The target is response regulator rcp1 from Rhodobacterales.

Target sequence: MSSRDKVVYVIDDDRMDRKFAERIINRSQMFENLELFDGPLAAMQFIQDGGRPPELIFLDINMPPISGFEFLERYADQIQAMDPVPVVVIVSTTVNPADLERAAKFPLVKKFLCKPLSPDHLAEAASLLH

Starting minibinder sequence: SFKEDYEEAEKAVKKYGSDKLAEAQKEMYELAKKDPKIKKLFSVFLKSPPKNREELKDDVELLLMLVEKQFPGNKEAIEIAKKMEKIINQ

Co-folded model of the target and the binder:
Amino acid sequence: MSSRDKVVYVIDDDRMDRKFAERIINRSQMFENLELFDGPLAAMQFIQDGGRPPELIFLDINMPPISGFEFLERYADQIQAMDPVPVVVIVSTTVNPADLERAAKFPLVKKFLCKPLSPDHLAEAASLLH
Amino acid sequence: SFKEDYEEAEKAVKKYGSDKLAEAQKEMYELAKKDPKIKKLFSVFLKSPPKNREELKDDVELLLMLVEKQFPGNKEAIEIAKKMEKIINQ
């Protein structure tokens, strides 16, 4: 219930997956502050330009030219310096053991979810923000 | 339940769309009962039904795009989604 003021980022290069995430997030009424980005560099530029940093990030893995894992590798220090530190939730079309193992190496990553994003997934993610 | 979610969503489709669209949506519901991947996608739409005609039209168009992208070999699902899209855009 207290998540309405939280800023949520969706970082996904696929226009249809961004539209679907936007639909689910907006209709849930759990979050009022949603920013959509077609890649991680766009998200970091938004912050550099004075945009509100996120409390929650839904991060796709397979994004050219910089993957979700490459984003985490490059920017973990900057993300961990944020106050509060964002919760990262990876979203992927498939859940395979190699990706789960790699995601586990990033303390920022609190969940790994399979698309499509659902209202239940939002409830799980919101529970992590307290 | 999936059935209860469908019954609630059907009310929105009749209210903002038409009985003809609701009949096409029922075809997708029956397909979803026997196809777990379709059920997973369709269930997400059912749990957050549209609140006006514009949202219903957006949902129908988005469902077609996602079925074509995620299940390109599922001719039955694509045909039903195309029927729904044709009806809402008349």

All structures and binding effects here are model predictions, so experiments might show something different.

## Candidate 1

Lys40Ile/Leu62Gln is predicted to be a large regression from the starting design, which remains the incumbent. Binder Lys40, in helix 3, rests against target Pro116, and binder Leu62, in helix 4, against target Phe20. With both swaps, the model cannot place the binder reliably. A polar glutamine may be a poor partner for the aromatic ring, but either swap could be responsible.

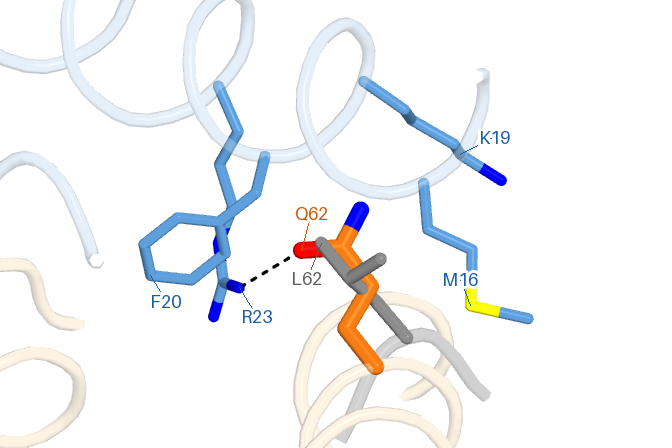
Leu62Gln, with the old side chain in gray, the new one in orange, and target Met16, Lys19, Phe20 and Arg23 in blue. Throughout, dashed lines are the polar contacts of just the one model drawn; some don't hold up in repeat predictions, and the text doesn't count them.

## Candidate 2

Due to Asp59Glu, the modelled interaction is severely undermined, and the swap is dropped. Binder Asp59, in helix 4, forms salt bridges with target Arg23 and Arg27, whereas the variant has no convincing bound arrangement. Glutamate keeps the charge but adds a methylene, so reach probably matters here as well as charge.

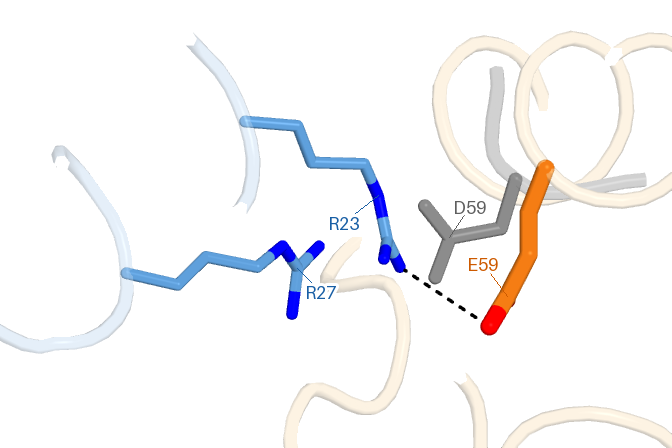
Asp59Glu beside target Arg23 and Arg27.

## Candidate 3

With Leu41Ala/Lys51Leu, predicted binding deteriorates relative to the incumbent, which stays. Binder Leu41, in helix 3, lies against target Pro116, which alanine hardly reaches. Binder loop position 51 loses its faint contact with target Gln29. Target Arg23 also changes partners, gaining a salt bridge to binder Asp58 but losing its contact with binder Phe45 and its hydrogen bonds to binder Ser48. Poorer nonpolar coverage may contribute, though the swaps are not separated.

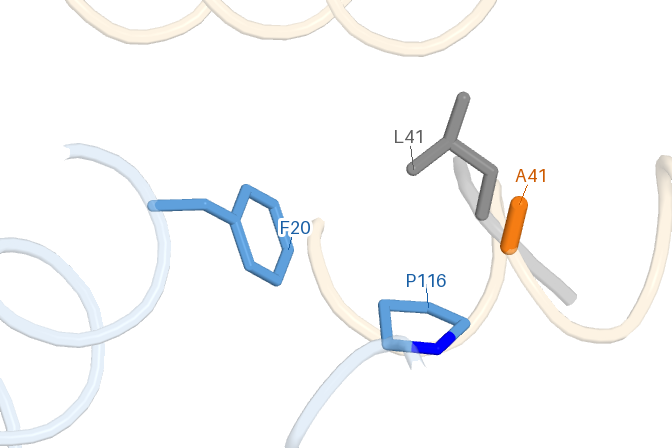
Leu41Ala near target Phe20 and Pro116.

## Candidate 4

On this prediction, Glu55Trp would make binding far weaker, so it is not kept. Binder Glu55, in helix 4, lies along target Arg27 and pairs with its charge. Tryptophan is bulky and neutral, which may explain why no dependable complex emerges.

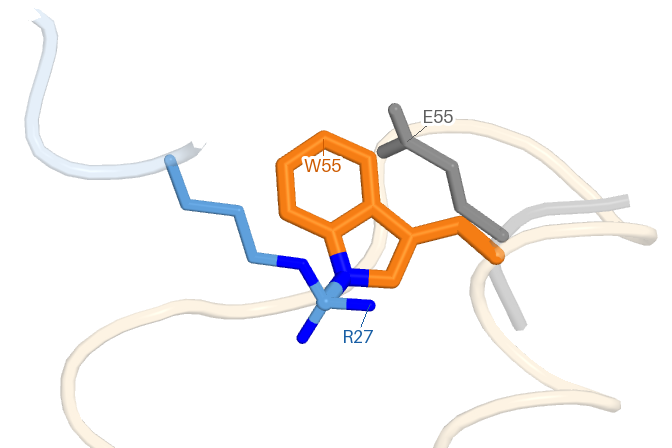
Glu55Trp beside target Arg27.

## Candidate 5

By the model's reckoning, the Glu55Tyr variant is a much weaker binder than the incumbent, and it is set aside. Its placement on the target is again uncertain. Aromatic rings can stack on arginine, but neither ring tried here seems to replace the salt bridge to target Arg27.

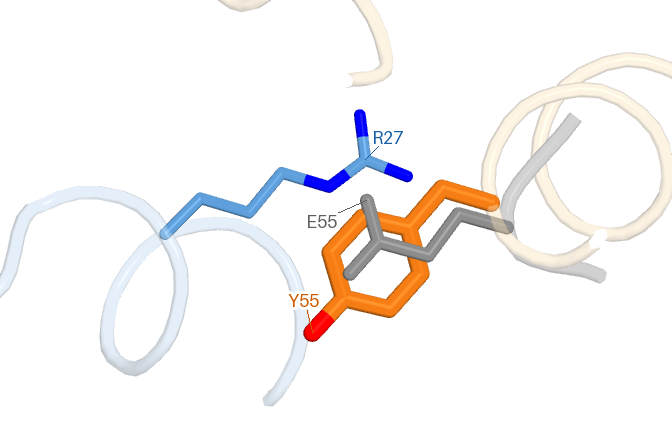
Glu55Tyr beside target Arg27.

## Candidate 6

Gln70Met is a predicted improvement, and this candidate becomes the incumbent. Binder Gln70, in helix 4, only grazes target Asp17, and the less polar methionine makes no consistent target contact. The contacts do not explain the gain.

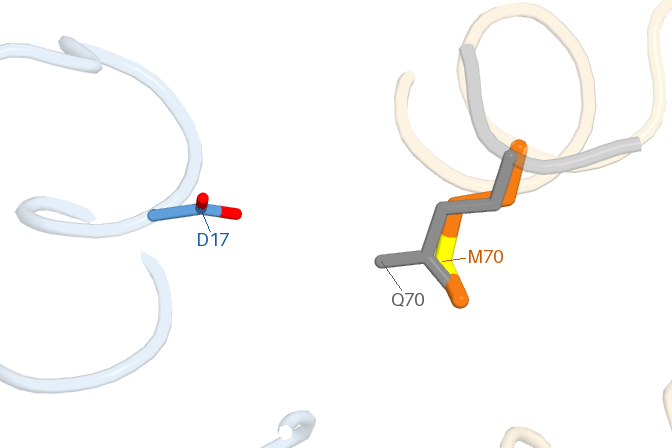
Gln70Met near target Asp17.

## Candidate 7

Due to Lys40Arg/Asp59Tyr, the computed interaction is badly undermined, and neither swap is kept. In the incumbent, binder Lys40 only skims target Cys114, Lys115 and Pro116, while binder Asp59 bridges target Arg23 and Arg27. The variant cannot be positioned with confidence. Losing the acid is a plausible cause, but the arginine swap is not tested alone.

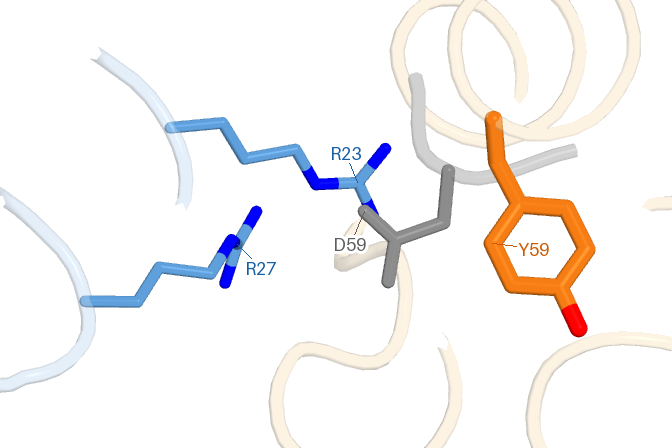
Asp59Tyr beside target Arg23 and Arg27.

## Candidate 8

With Glu55Tyr/Met65Trp, predicted binding deteriorates sharply, and the incumbent stands. Binder Glu55 holds target Arg27 through a salt bridge and a backbone hydrogen bond, and binder Met65, in helix 4, meets target Met16. No trustworthy complex results. Glu55Tyr is already damaging alone in the starting design, so this says little about the tryptophan.

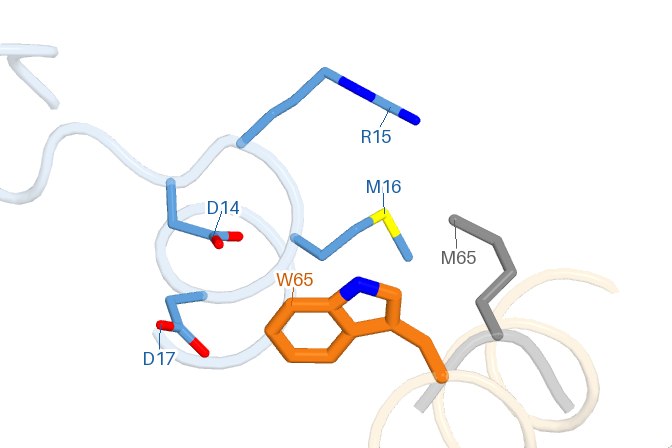
Met65Trp near target Asp14, Arg15, Met16 and Asp17.

## Candidate 9

On this prediction, Ser48Leu/Glu55Tyr would make binding much weaker, and the pair is discarded. Binder Ser48, in a loop, makes backbone hydrogen bonds with target Arg23 and Arg27 and a further hydrogen bond to that same Arg23. The swaps remove both a hydroxyl and a carboxylate beside these arginines, which may be why the model finds no clear fit.

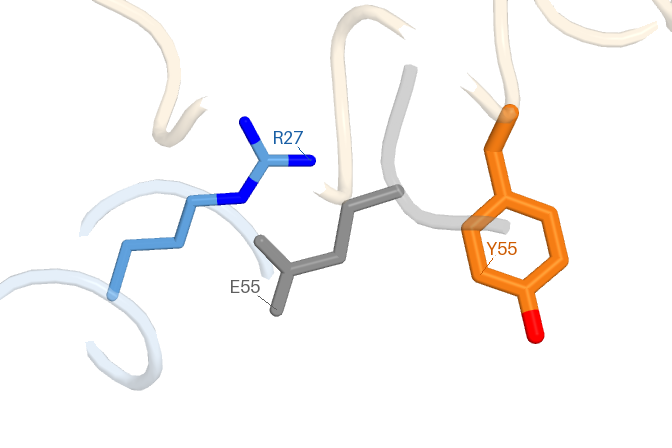
Glu55Tyr beside target Arg27, with the variant laid onto the earlier design's pose.

## Candidate 10

By the model's reckoning, the Lys51Glu variant is about as good a binder as the incumbent, which is retained. Binder Lys51 just brushes target Gln29, and the glutamate finds no lasting partner. The charge reversal probably matters little because the side chain is peripheral in this pose.

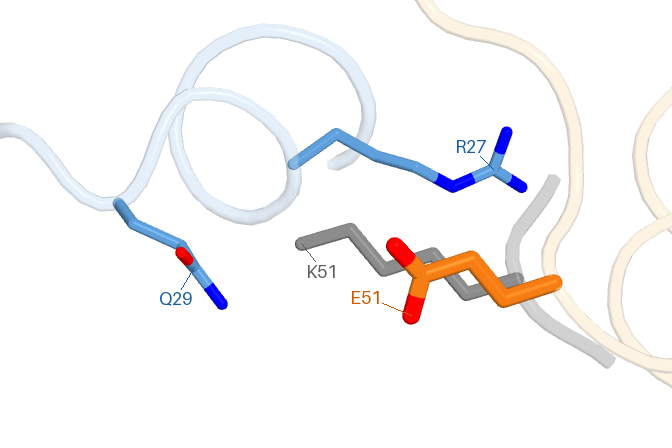
Lys51Glu near target Arg27 and Gln29.

## Candidate 11

Gln25Tyr brings essentially no predicted change from the incumbent and is not adopted. Binder position 25, in helix 2, has no regular contact with the target as either residue, which fits the neutral result.

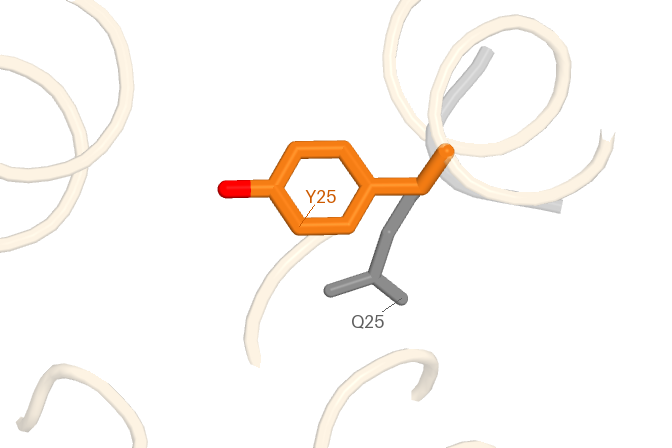
Gln25Tyr, with no target residue close enough to be drawn.

## Candidate 12

Due to Asp59Glu/Lys69Asn, the modelled interaction is greatly undermined, so the incumbent stays. Binder Lys69, in helix 4, forms salt bridges with target Asp14 and Asp17 and touches target Met16. Asparagine removes that charge, while the other swap lengthens the acid facing target Arg23 and Arg27. The bound geometry becomes uncertain. Asp59Glu could account for this by itself, leaving the value of the lysine unresolved.

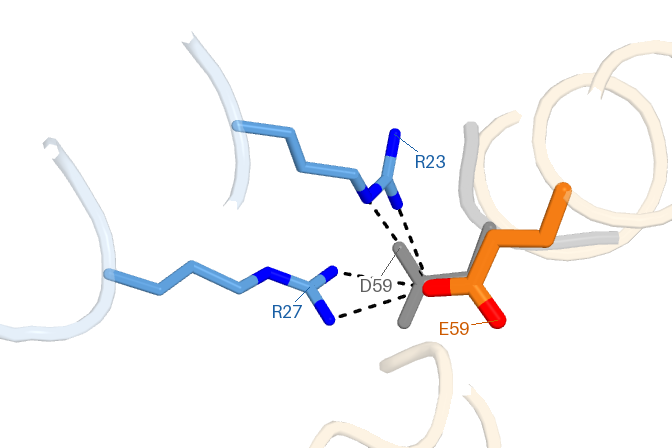
Asp59Glu beside target Arg23 and Arg27.

## Candidate 13

With Val44Phe, predicted binding deteriorates steeply relative to the incumbent, and the swap is rejected. Binder Val44, in helix 3, nestles among target Phe20, Ile24 and Ser118. The variant has no reliable docking position, suggesting that a phenyl ring is too large for this space.

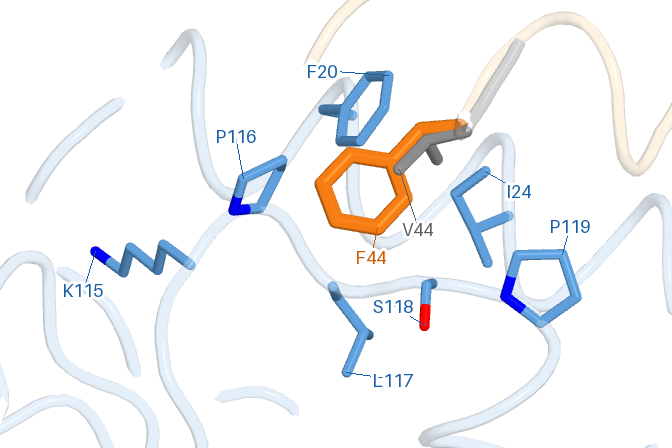
Val44Phe near target Phe20, Ile24, Pro116 and Ser118, with the variant laid onto the earlier design's pose.

## Candidate 14

On this prediction, Ser48Pro/Pro50Ser would make binding far weaker, and neither loop swap carries forward. Binder Pro48 keeps a backbone hydrogen bond to target Arg23 and leans on target Arg27, but loses the serine's other hydrogen bonds. Binder position 50 loses its light touch on target Arg27.

The pose shifts, separating binder Val44 from target Ser118 and binder Phe45 from target Arg23. Binder Glu55 gains a salt bridge to target Arg23 but no longer lies along target Arg27. Moving a rigid proline may reshape the loop, though the swaps cannot be judged individually.

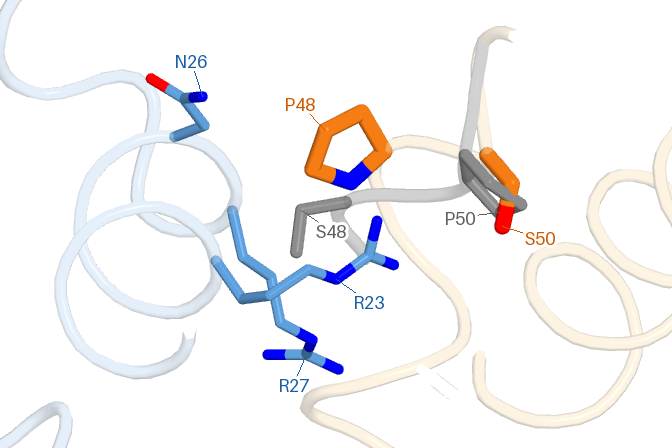
Ser48Pro/Pro50Ser near target Arg23, Asn26 and Arg27, with the old binder laid onto the new pose.

## Candidate 15

By the model's reckoning, the Met65Ser variant binds about as well as the incumbent, which it does not replace. Serine still touches target Met16, and binder Val44 gains contact with target Pro116. A long nonpolar side chain appears unnecessary at binder position 65.

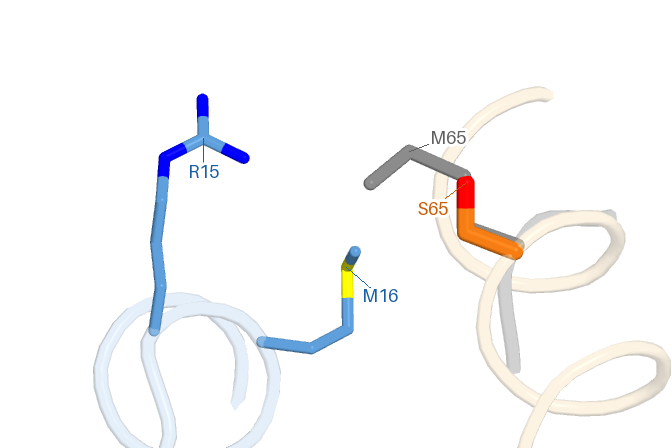
Met65Ser near target Arg15 and Met16.

## Candidate 16

Leu66Glu is predicted to be about level with the incumbent and is not kept. Like leucine, the glutamate in binder helix 4 rests against target Phe20, but it brings a negative charge close to target Asp17. Binder Leu41 now also reaches target Phe20. The retained and added packing may offset the repulsion.

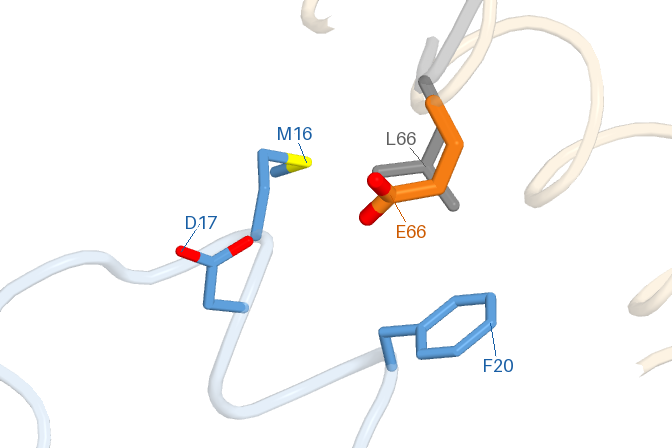
Leu66Glu near target Met16, Asp17 and Phe20.

## Candidate 17

Due to Lys51Glu/Leu62Tyr, the predicted interaction is strongly reinforced, and this candidate becomes the incumbent. Binder Leu62 lies against target Lys19, Phe20 and Arg23. In a shifted pose, the tyrosine contacts target Met16, Asp17, Phe20 and Pro116 and hydrogen-bonds to that aspartate. A ring tipped with a hydroxyl plausibly suits this nonpolar patch with an acidic edge.

Binder Glu51 trades the lysine's faint contact with target Gln29 for packing and a salt bridge with target Arg27, which also gains a backbone hydrogen bond from binder Pro49. Binder Glu54 pairs with target Lys19, and binder Val44 moves from target Ile24 to Pro116. Target Arg23 loses its contact with binder Phe45 and its backbone hydrogen bond with binder Ser48. Since Lys51Glu alone is neutral, the tyrosine seems necessary for the gain, although the glutamate may help in the new pose.

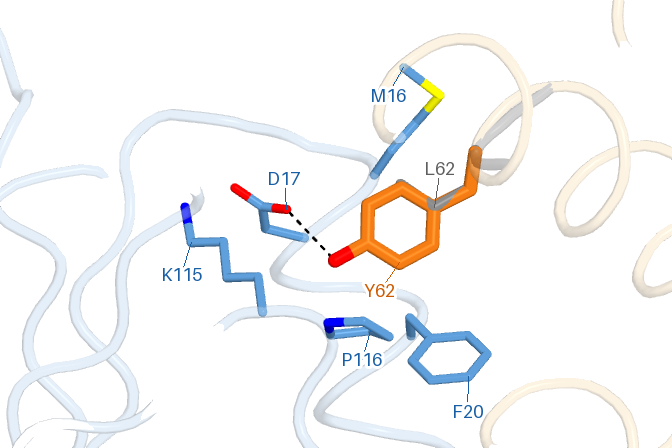
Leu62Tyr among target Met16, Asp17, Phe20, Lys115 and Pro116, with the old binder laid onto the new pose.

## Candidate 18

With Phe45Tyr, predicted binding deteriorates relative to the new incumbent, and the swap is dropped. Binder Phe45, in helix 3, sits against target Phe20, whereas tyrosine keeps no stable target contact. Binder Val44 also leaves target Phe20, and binder Glu54 loses its salt bridge to target Lys19. Binder Ser48 regains a backbone hydrogen bond to target Arg23 and binder Lys69 reaches target Thr93, apparently without compensating. The added hydroxyl may fit poorly in this nonpolar spot.

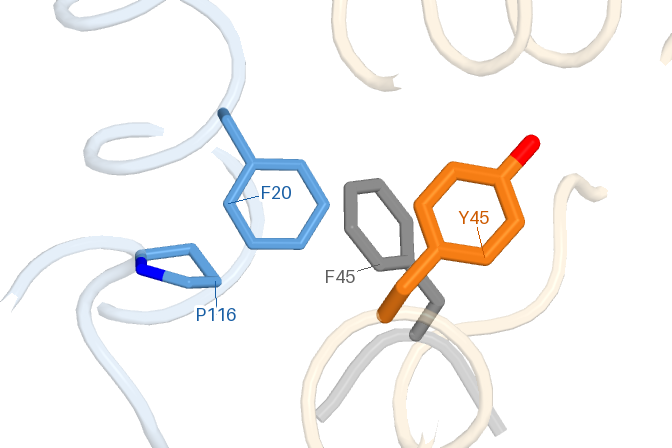
Phe45Tyr near target Phe20 and Pro116.

## Final design and what the target wants

The best design is candidate 17, which carries Lys51Glu/Leu62Tyr/Gln70Met. It is predicted to bind far better than the start, with a confidently modelled interface.

Final sequence: SFKEDYEEAEKAVKKYGSDKLAEAQKEMYELAKKDPKIKKLFSVFLKSPPENREELKDDVEYLLMLVEKMFPGNKEAIEIAKKMEKIINQ

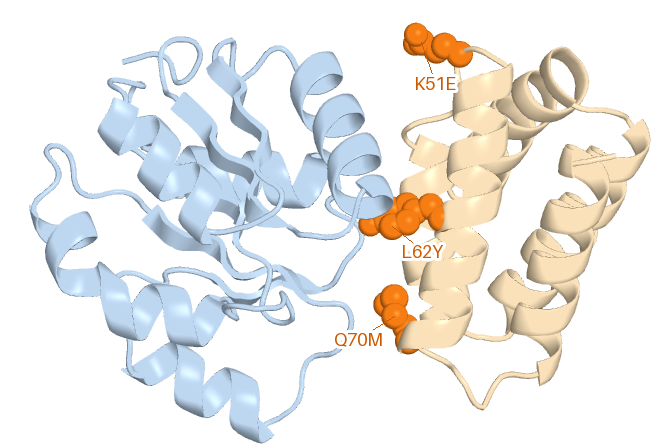
The final complex, with the target in pale blue, the binder in pale orange, and the side chains that differ from the start as orange spheres.

The predictions favor nonpolar coverage of target Phe20 and Pro116 by binder Leu41, Val44, Phe45 and Leu66, together with binder Tyr62, which also hydrogen-bonds to target Asp17. They also favor acids facing the target's basic helix: binder Glu51, Glu55 and Asp59 by target Arg23 and Arg27, and binder Glu54 and Asp58 by target Lys19. Binder Ser48 and Pro49 add hydrogen bonds to target Arg27. Binder Met70 is favored too and ends up against target Thr93, though its original benefit is unexplained.

On the binder, the predictions argue against aromatic rings at 44 or 55, a longer acid at 59, and tyrosine at 45. With less certainty, because these swaps come in pairs, they disfavor alanine at 41, glutamine at 62, and moving the loop proline from 50 to 48. Binder positions 25, 65 and 66 tolerate the single swaps tried in the earlier pose, without predicted gain.